# Shaping a minibinder for a fibrinogen C-terminal domain

The binder covers a stretch of exposed strands, the loops beside them and one face of a helix. This surface belongs to a fibrinogen C-terminal domain-containing protein from the ananassae subgroup.

Target: MDGSVDFDRNWTQYRDGFGNLRGEFFLGLEKVHLITQSRHHELLIRLGKVNGSTDFVQYDNFRIGSEKDSYPLESVGNPTGGAGDSLIEHHLNIKFSTIDRDNDVACRNCASYMGGGWWFNNCGYSNLNGRFYKDGKTEDENGIIWGSWHEYDWSVSLTFVEMMIRPKPF

Starting binder, 83 residues: MEEDYFIIHGRNPKSNLSPKEFMIRYGSGYAKNIEDIKTIFLYLFLLFDKEETKEYIDYFKEKLEKLKDENKEEFEKFLKELQ

Computed backbone of the complex, before any changes:
Amino acid sequence: MDGSVDFDRNWTQYRDGFGNLRGEFFLGLEKVHLITQSRHHELLIRLGKVNGSTDFVQYDNFRIGSEKDSYPLESVGNPTGGAGDSLIEHHLNIKFSTIDRDNDVACRNCASYMGGGWWFNNCGYSNLNGRFYKDGKTEDENGIIWGSWHEYDWSVSLTFVEMMIRPKPF
Amino acid sequence: MEEDYFIIHGRNPKSNLSPKEFMIRYGSGYAKNIEDIKTIFLYLFLLFDKEETKEYIDYFKEKLEKLKDENKEEFEKFLKELQ
């Protein structure tokens, strides 16, 4: 179940979802858009390093826009948690990019360089869709990264991610 | 706690909420208005297997037949767009 799914996917796959819901997966941008537009949602991101250390960050107002606008990260709200924030400064209000749809602000295709789809600026401080490395290290800066949590060491690749949402309040 | 969150993206993740667990948390006792009901239906229609959710969908459709006309029309439009 660890590293079994390839996240270097195209726009249509990120839009519609891919992977195995009982293992590694990405739900799909359209579903996330419809859900987060329907009402206020919180986002909880749990992360783990190869050594077994874990931490989290919670955002209190998560929303992404429509496909017409390229699924921008419209809001995350206020972060809390020991993993720190790696979305607000560089990824907030940024369009989603994939290898075949370059919406980033860089001269290069960030999705191609970083190995997965994400809200890439030039390119940014996070990518939870990067390449999985069993030993938790990469020489290509294309791993699973959450910069604020590993001191912006781009040779680190995380081995555990749960991006989770809940509606608030009921 | 984290058990009331639904996983939308995972690298080596735990098992996600079942429809039963979701309905225990969100479906009974707390869904008091049309916006809450819309959210429940969105989860049921988009995130879970239709066979696993049919009884919950039928239950809420029955409750919605009792809504005032303005809310009923709005919800039927929502359902049409969702299906």

Binder residues 6–11 form a strand that hydrogen-bonds to the backbone of target F25, L27, V161, M163 and I165. The binder's second helix lies across target I35, and its first reaches target P167 and F170.

All structures and binding effects here come from computation, not measurement. Each variant is built on and compared with the baseline, the best design so far.

## The edges of the interface

I'm curious: does K14A leave the target bound more firmly than the baseline does?

Prediction: No, it is modelled as bound about as firmly. Binder K14, in the loop after the strand, forms a salt bridge and a backbone hydrogen bond with target E162. Alanine only grazes target F160 and E162, suggesting that those bonds add little overall. K14 stays.

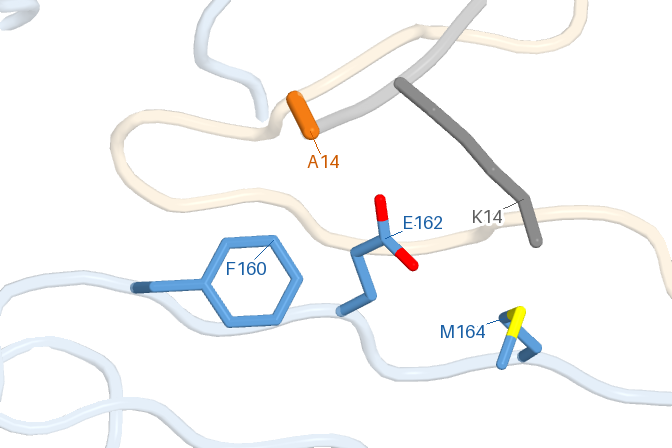
K14A beside target F160, E162 and M164, with the old side chain gray, the new one orange and target residues blue. Here and below, any dashes link polar atoms that lie close in one sampled model; the discussion ignores those that don't recur across predictions.

Does the Y30M variant bind the target less or more avidly than the baseline?

Prediction: More avidly, as computed. In the binder's first helix, tyrosine rests against target F170, whereas methionine just brushes target P167. Elsewhere, binder F6 gains packing with target I165, and binder S15 a backbone hydrogen bond to target E162, so the benefit may be indirect. Y30M joins the baseline.

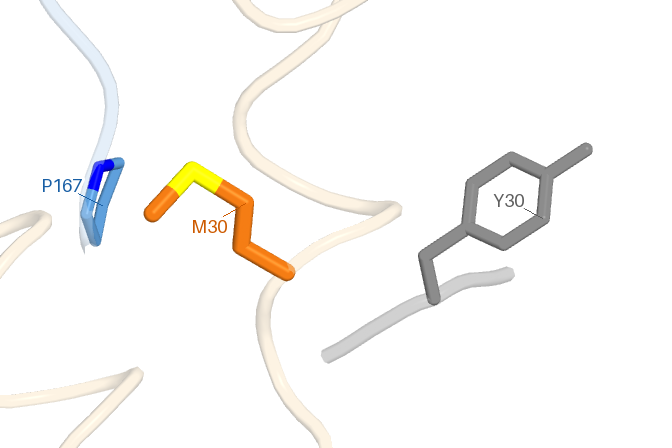
Y30M near target P167, with the old binder overlaid on the new pose.

## The strand and its neighbors

What happens to affinity when Y5R and R11E are introduced together?

Prediction: Computed affinity falls sharply. Binder R11, ending the strand, lies against target F7, I144 and V161 and hydrogen-bonds to the backbone of target L128 and G130. Glutamate loses all this and sits near the like charges of target D2 and E24, and the pose shifts. Binder R5 gains a salt bridge with target E42 but approaches positive target R166. Either swap could be responsible, and neither is kept.

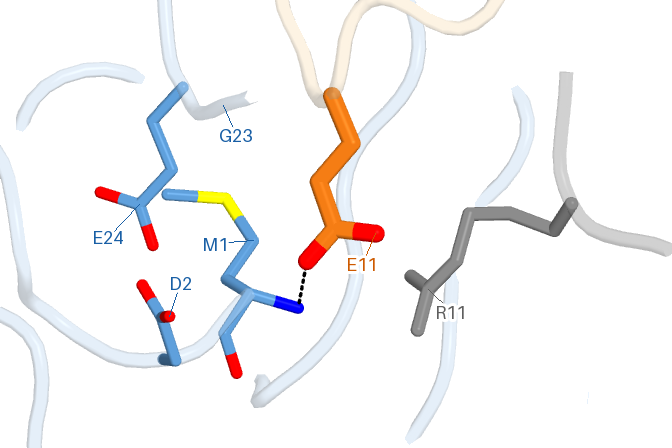
R11E near target M1, D2, G23 and E24, with the old binder overlaid on the new pose.

Could F6L cost the binder some of its grip?

Prediction: No, the modelled grip stays much as before. At the start of the binder's strand, both residues pack against target I165 and pair with its backbone. Leucine seems an adequate hydrophobic substitute in this baseline, but F6 stays.

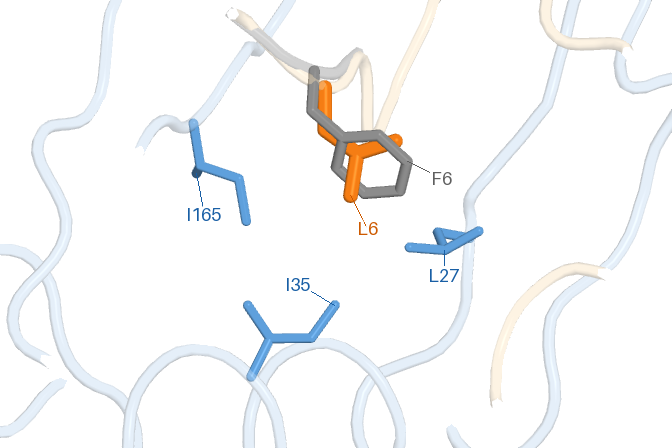
F6L beside target L27, I35 and I165.

Does the variant with R11K and L46F outperform the baseline at binding?

Prediction: No, it is expected to underperform. Lysine forms a salt bridge with target D2 but abandons arginine's contacts, and the pose shifts. In the second helix, binder F46 retains target L34 and I35 and adds target K31. Positive charge alone probably cannot replace arginine's branched, hydrogen-bonding tip, though the paired swaps leave this uncertain. Both are dropped.

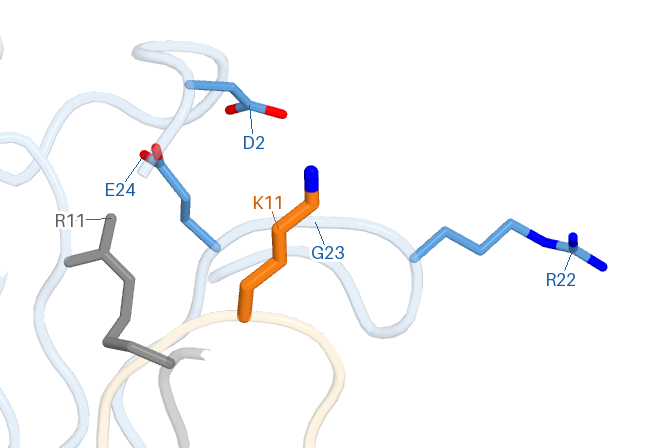
R11K near target D2, R22, G23 and E24, with the old binder overlaid on the new pose.

With Y5L, does the binder become less sticky toward the target?

Prediction: Yes, far less sticky in the model. Binder Y5, just before the strand, nestles against target L44, M164, I165 and R166 and hydrogen-bonds to the last. Leucine loses that bond and the I165 contact, and probably covers this broad patch less well than an aromatic ring. Y5 stays.

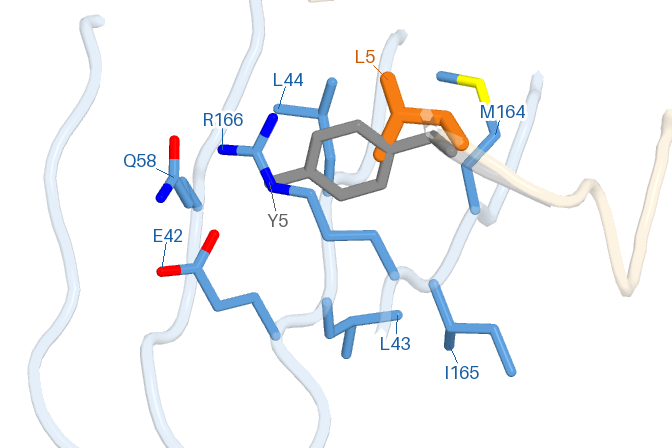
Y5L among target L44, M164, I165 and R166.

I would appreciate your insight: does I7L leave the target bound more firmly?

Prediction: Yes, firmer binding is expected. This binder strand position keeps its packing with target F25 and E162 and loses that with target M164, while binder S15 gains a hydrogen bond to target E162. Leucine's different branching may help the neighboring loop settle, but the contacts offer no clear explanation. I7L is carried forward.

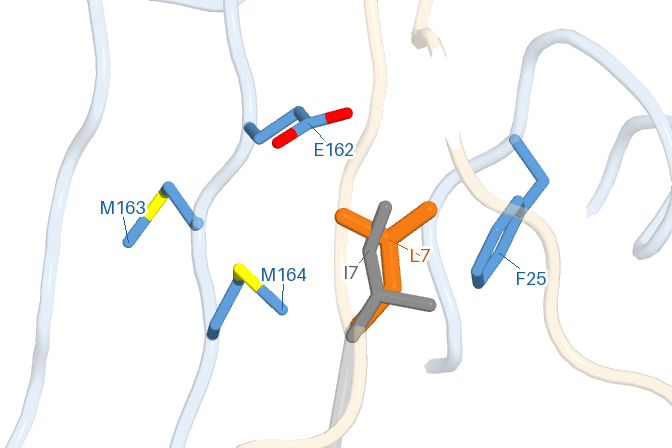
I7L beside target F25, E162 and M164.

## Outlying positions and the central strand

May I ask whether the variant with N16P and E81K binds less or more avidly than the baseline?

Prediction: Far less avidly, as modelled. Binder loop position 16 touches target R22 either way, and position 81, in the fourth helix, has no lasting target contact. Binder S15 loses a hydrogen bond to target E162. Proline may distort the loop by restricting its backbone, but the charge reversal could also matter. Neither swap is kept.

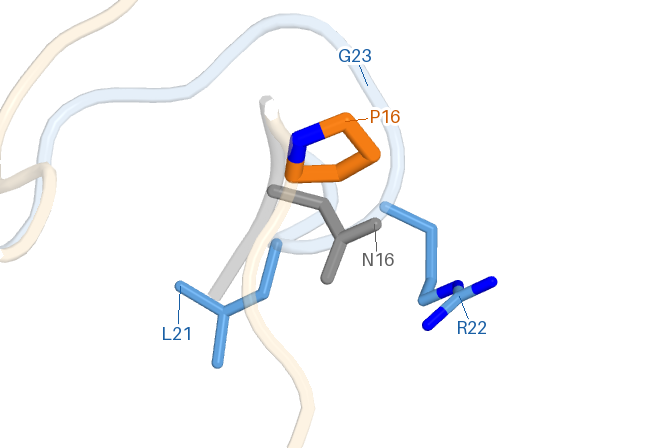
N16P beside target L21, R22 and G23.

What happens to affinity when F6L is introduced into the present baseline?

Prediction: Computed affinity falls. Both residues again pack against target I165 and pair with its backbone, so the contacts do not explain the loss. The neighboring binder residue is now L7, which suggests that tolerance for this swap depends on context. F6 remains.

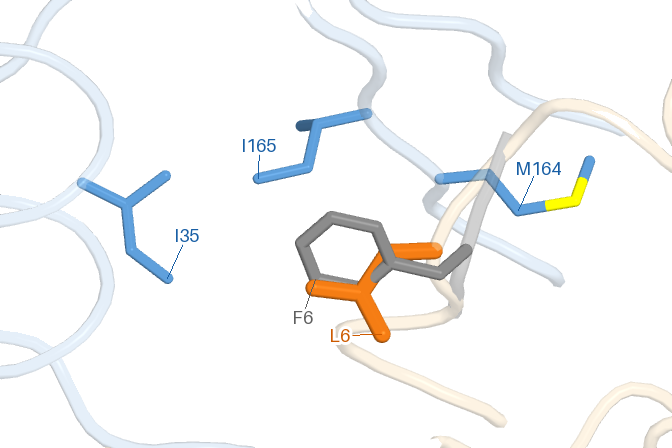
F6L beside target I35, M164 and I165.

Could L67F loosen the binder's grip on the target?

Prediction: No, the expected grip is about the same. Neither side chain at this binder loop position makes sustained contact with the target, which probably explains the indifference. L67 stays.

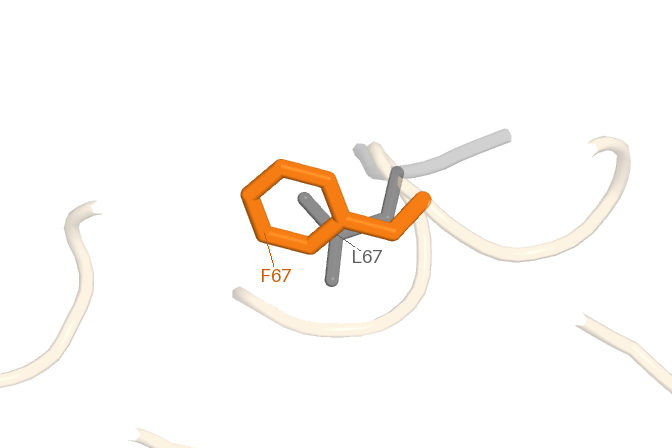
L67F, with no target residue near enough to draw.

Does the H9F variant outperform the baseline at binding?

Prediction: No, it underperforms in the model. Binder H9, within the strand, fits among target F7, F26, L128 and M163 and hydrogen-bonds to target N129. Phenylalanine extends the packing to target N129 and V161 but lacks the ring nitrogens for that bond. The pocket apparently values a polar partner above extra bulk, and H9 stays.

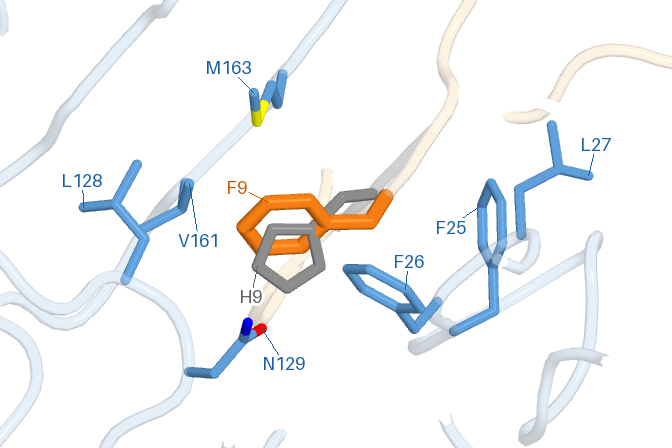
H9F among target F26, L128, N129, V161 and M163.

## The loops flanking the strand

Please tell me: with D4G and K14E, does the binder become less sticky?

Prediction: No, it is modelled as stickier. Glycine gives up binder D4's salt bridge to target R166, and a hydrogen bond to R166 passes from binder Y5 to the backbone of binder E3. Binder F22 and Y26 gain packing with target F170. Binder E14, like the lysine, touches target F160 and bonds through its backbone to target E162. Glycine's flexibility may allow this rearrangement, but neither swap is tested alone. Both enter the baseline.

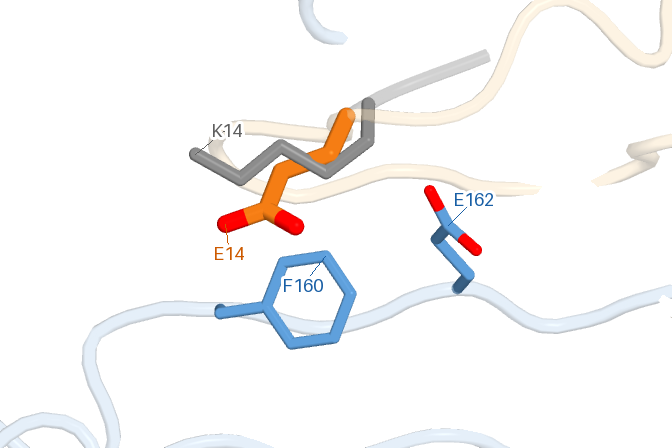
K14E beside target F160 and E162.

## The strand and the second helix

I wonder, do F6L and L47I together leave the target bound more firmly?

Prediction: No, less firmly, as computed. Binder L47, in the second helix, reaches target L27, K31 and I35, while isoleucine retains only L27. Binder L6 preserves the contacts with target I165. Thinner helix packing may contribute, but F6L has already been unfavorable alone. Both swaps are dropped.

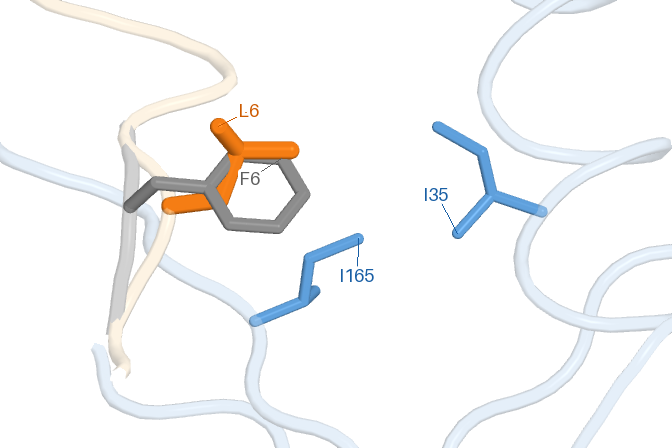
F6L beside target I35 and I165.

Does the variant with H9F and L42F bind less or more avidly than the baseline?

Prediction: Much less avidly in the model. Binder F9 loses histidine's hydrogen bonds to target N129 and the backbone of target F25 and L128. In the second helix, binder F42 presses against target L34, I35 and S38, which leucine only skims, while binder F22 and Y26 lose target F170. H9F plausibly contributes, given its earlier result, but L42F's share is unknown. Neither is kept.

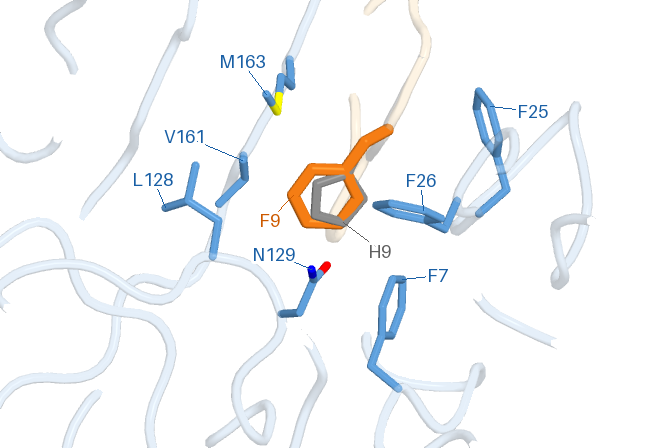
H9F among target F7, F25, L128 and N129.

What happens to affinity when F6L and H9F are combined?

Prediction: Computed affinity falls steeply. Binder L6 keeps its backbone bond to target I165 but loses the packing, and binder F9 again forfeits histidine's side-chain hydrogen bonds. Binder E14 gains a salt bridge with target R46 while nearing negative target E162. The costs of the two strand swaps seem to accumulate, and the baseline stands.

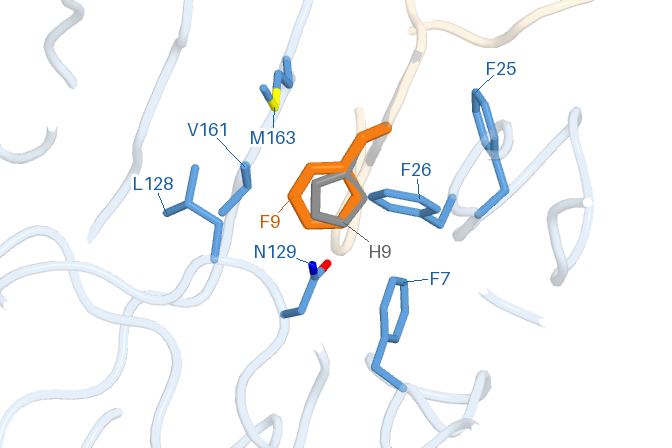
H9F among target F25, F26, N129 and M163.

## What this target wants from a binder

The best design carries D4G, I7L, K14E and Y30M, and is predicted to bind far better than the start, with a confidently modelled interface.

Final binder: MEEGYFLIHGRNPESNLSPKEFMIRYGSGMAKNIEDIKTIFLYLFLLFDKEETKEYIDYFKEKLEKLKDENKEEFEKFLKELQ

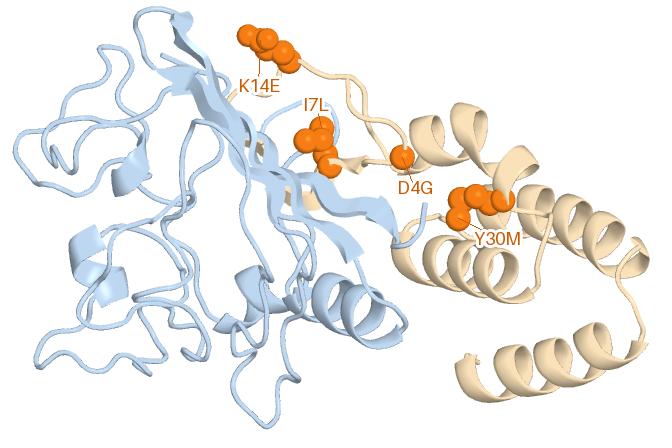
The final complex, with the target pale blue, the binder pale orange and side chains that differ from the start as orange spheres.

The predictions favor a backbone-paired binder strand with well-matched side chains in and beside it: tyrosine at 5 over target L44 and M164, phenylalanine at 6 against target I165, leucine at 7 against target F25, and a hydrogen-bonding histidine at 9 facing target N129. Arginine at 11 appears important for reaching the backbone of target L128 and G130, although it is only changed alongside other swaps.

Around this core, hydrophobic binder L46 and L47 cover target I35, and aromatic binder F22 and Y26 meet target F170. The models prefer methionine to tyrosine at binder position 30 and favor G4 with E14 as a pair, so the starting salt bridges at those two positions look dispensable.

The predictions argue against leucine at binder position 5, leucine at 6 once L7 is present, and phenylalanine at 9. Less certainly, they discourage replacing R11 or placing proline at 16. Extra hydrophobic contact appears a poor trade when it costs the hydrogen bonds of a polar side chain in a pocket.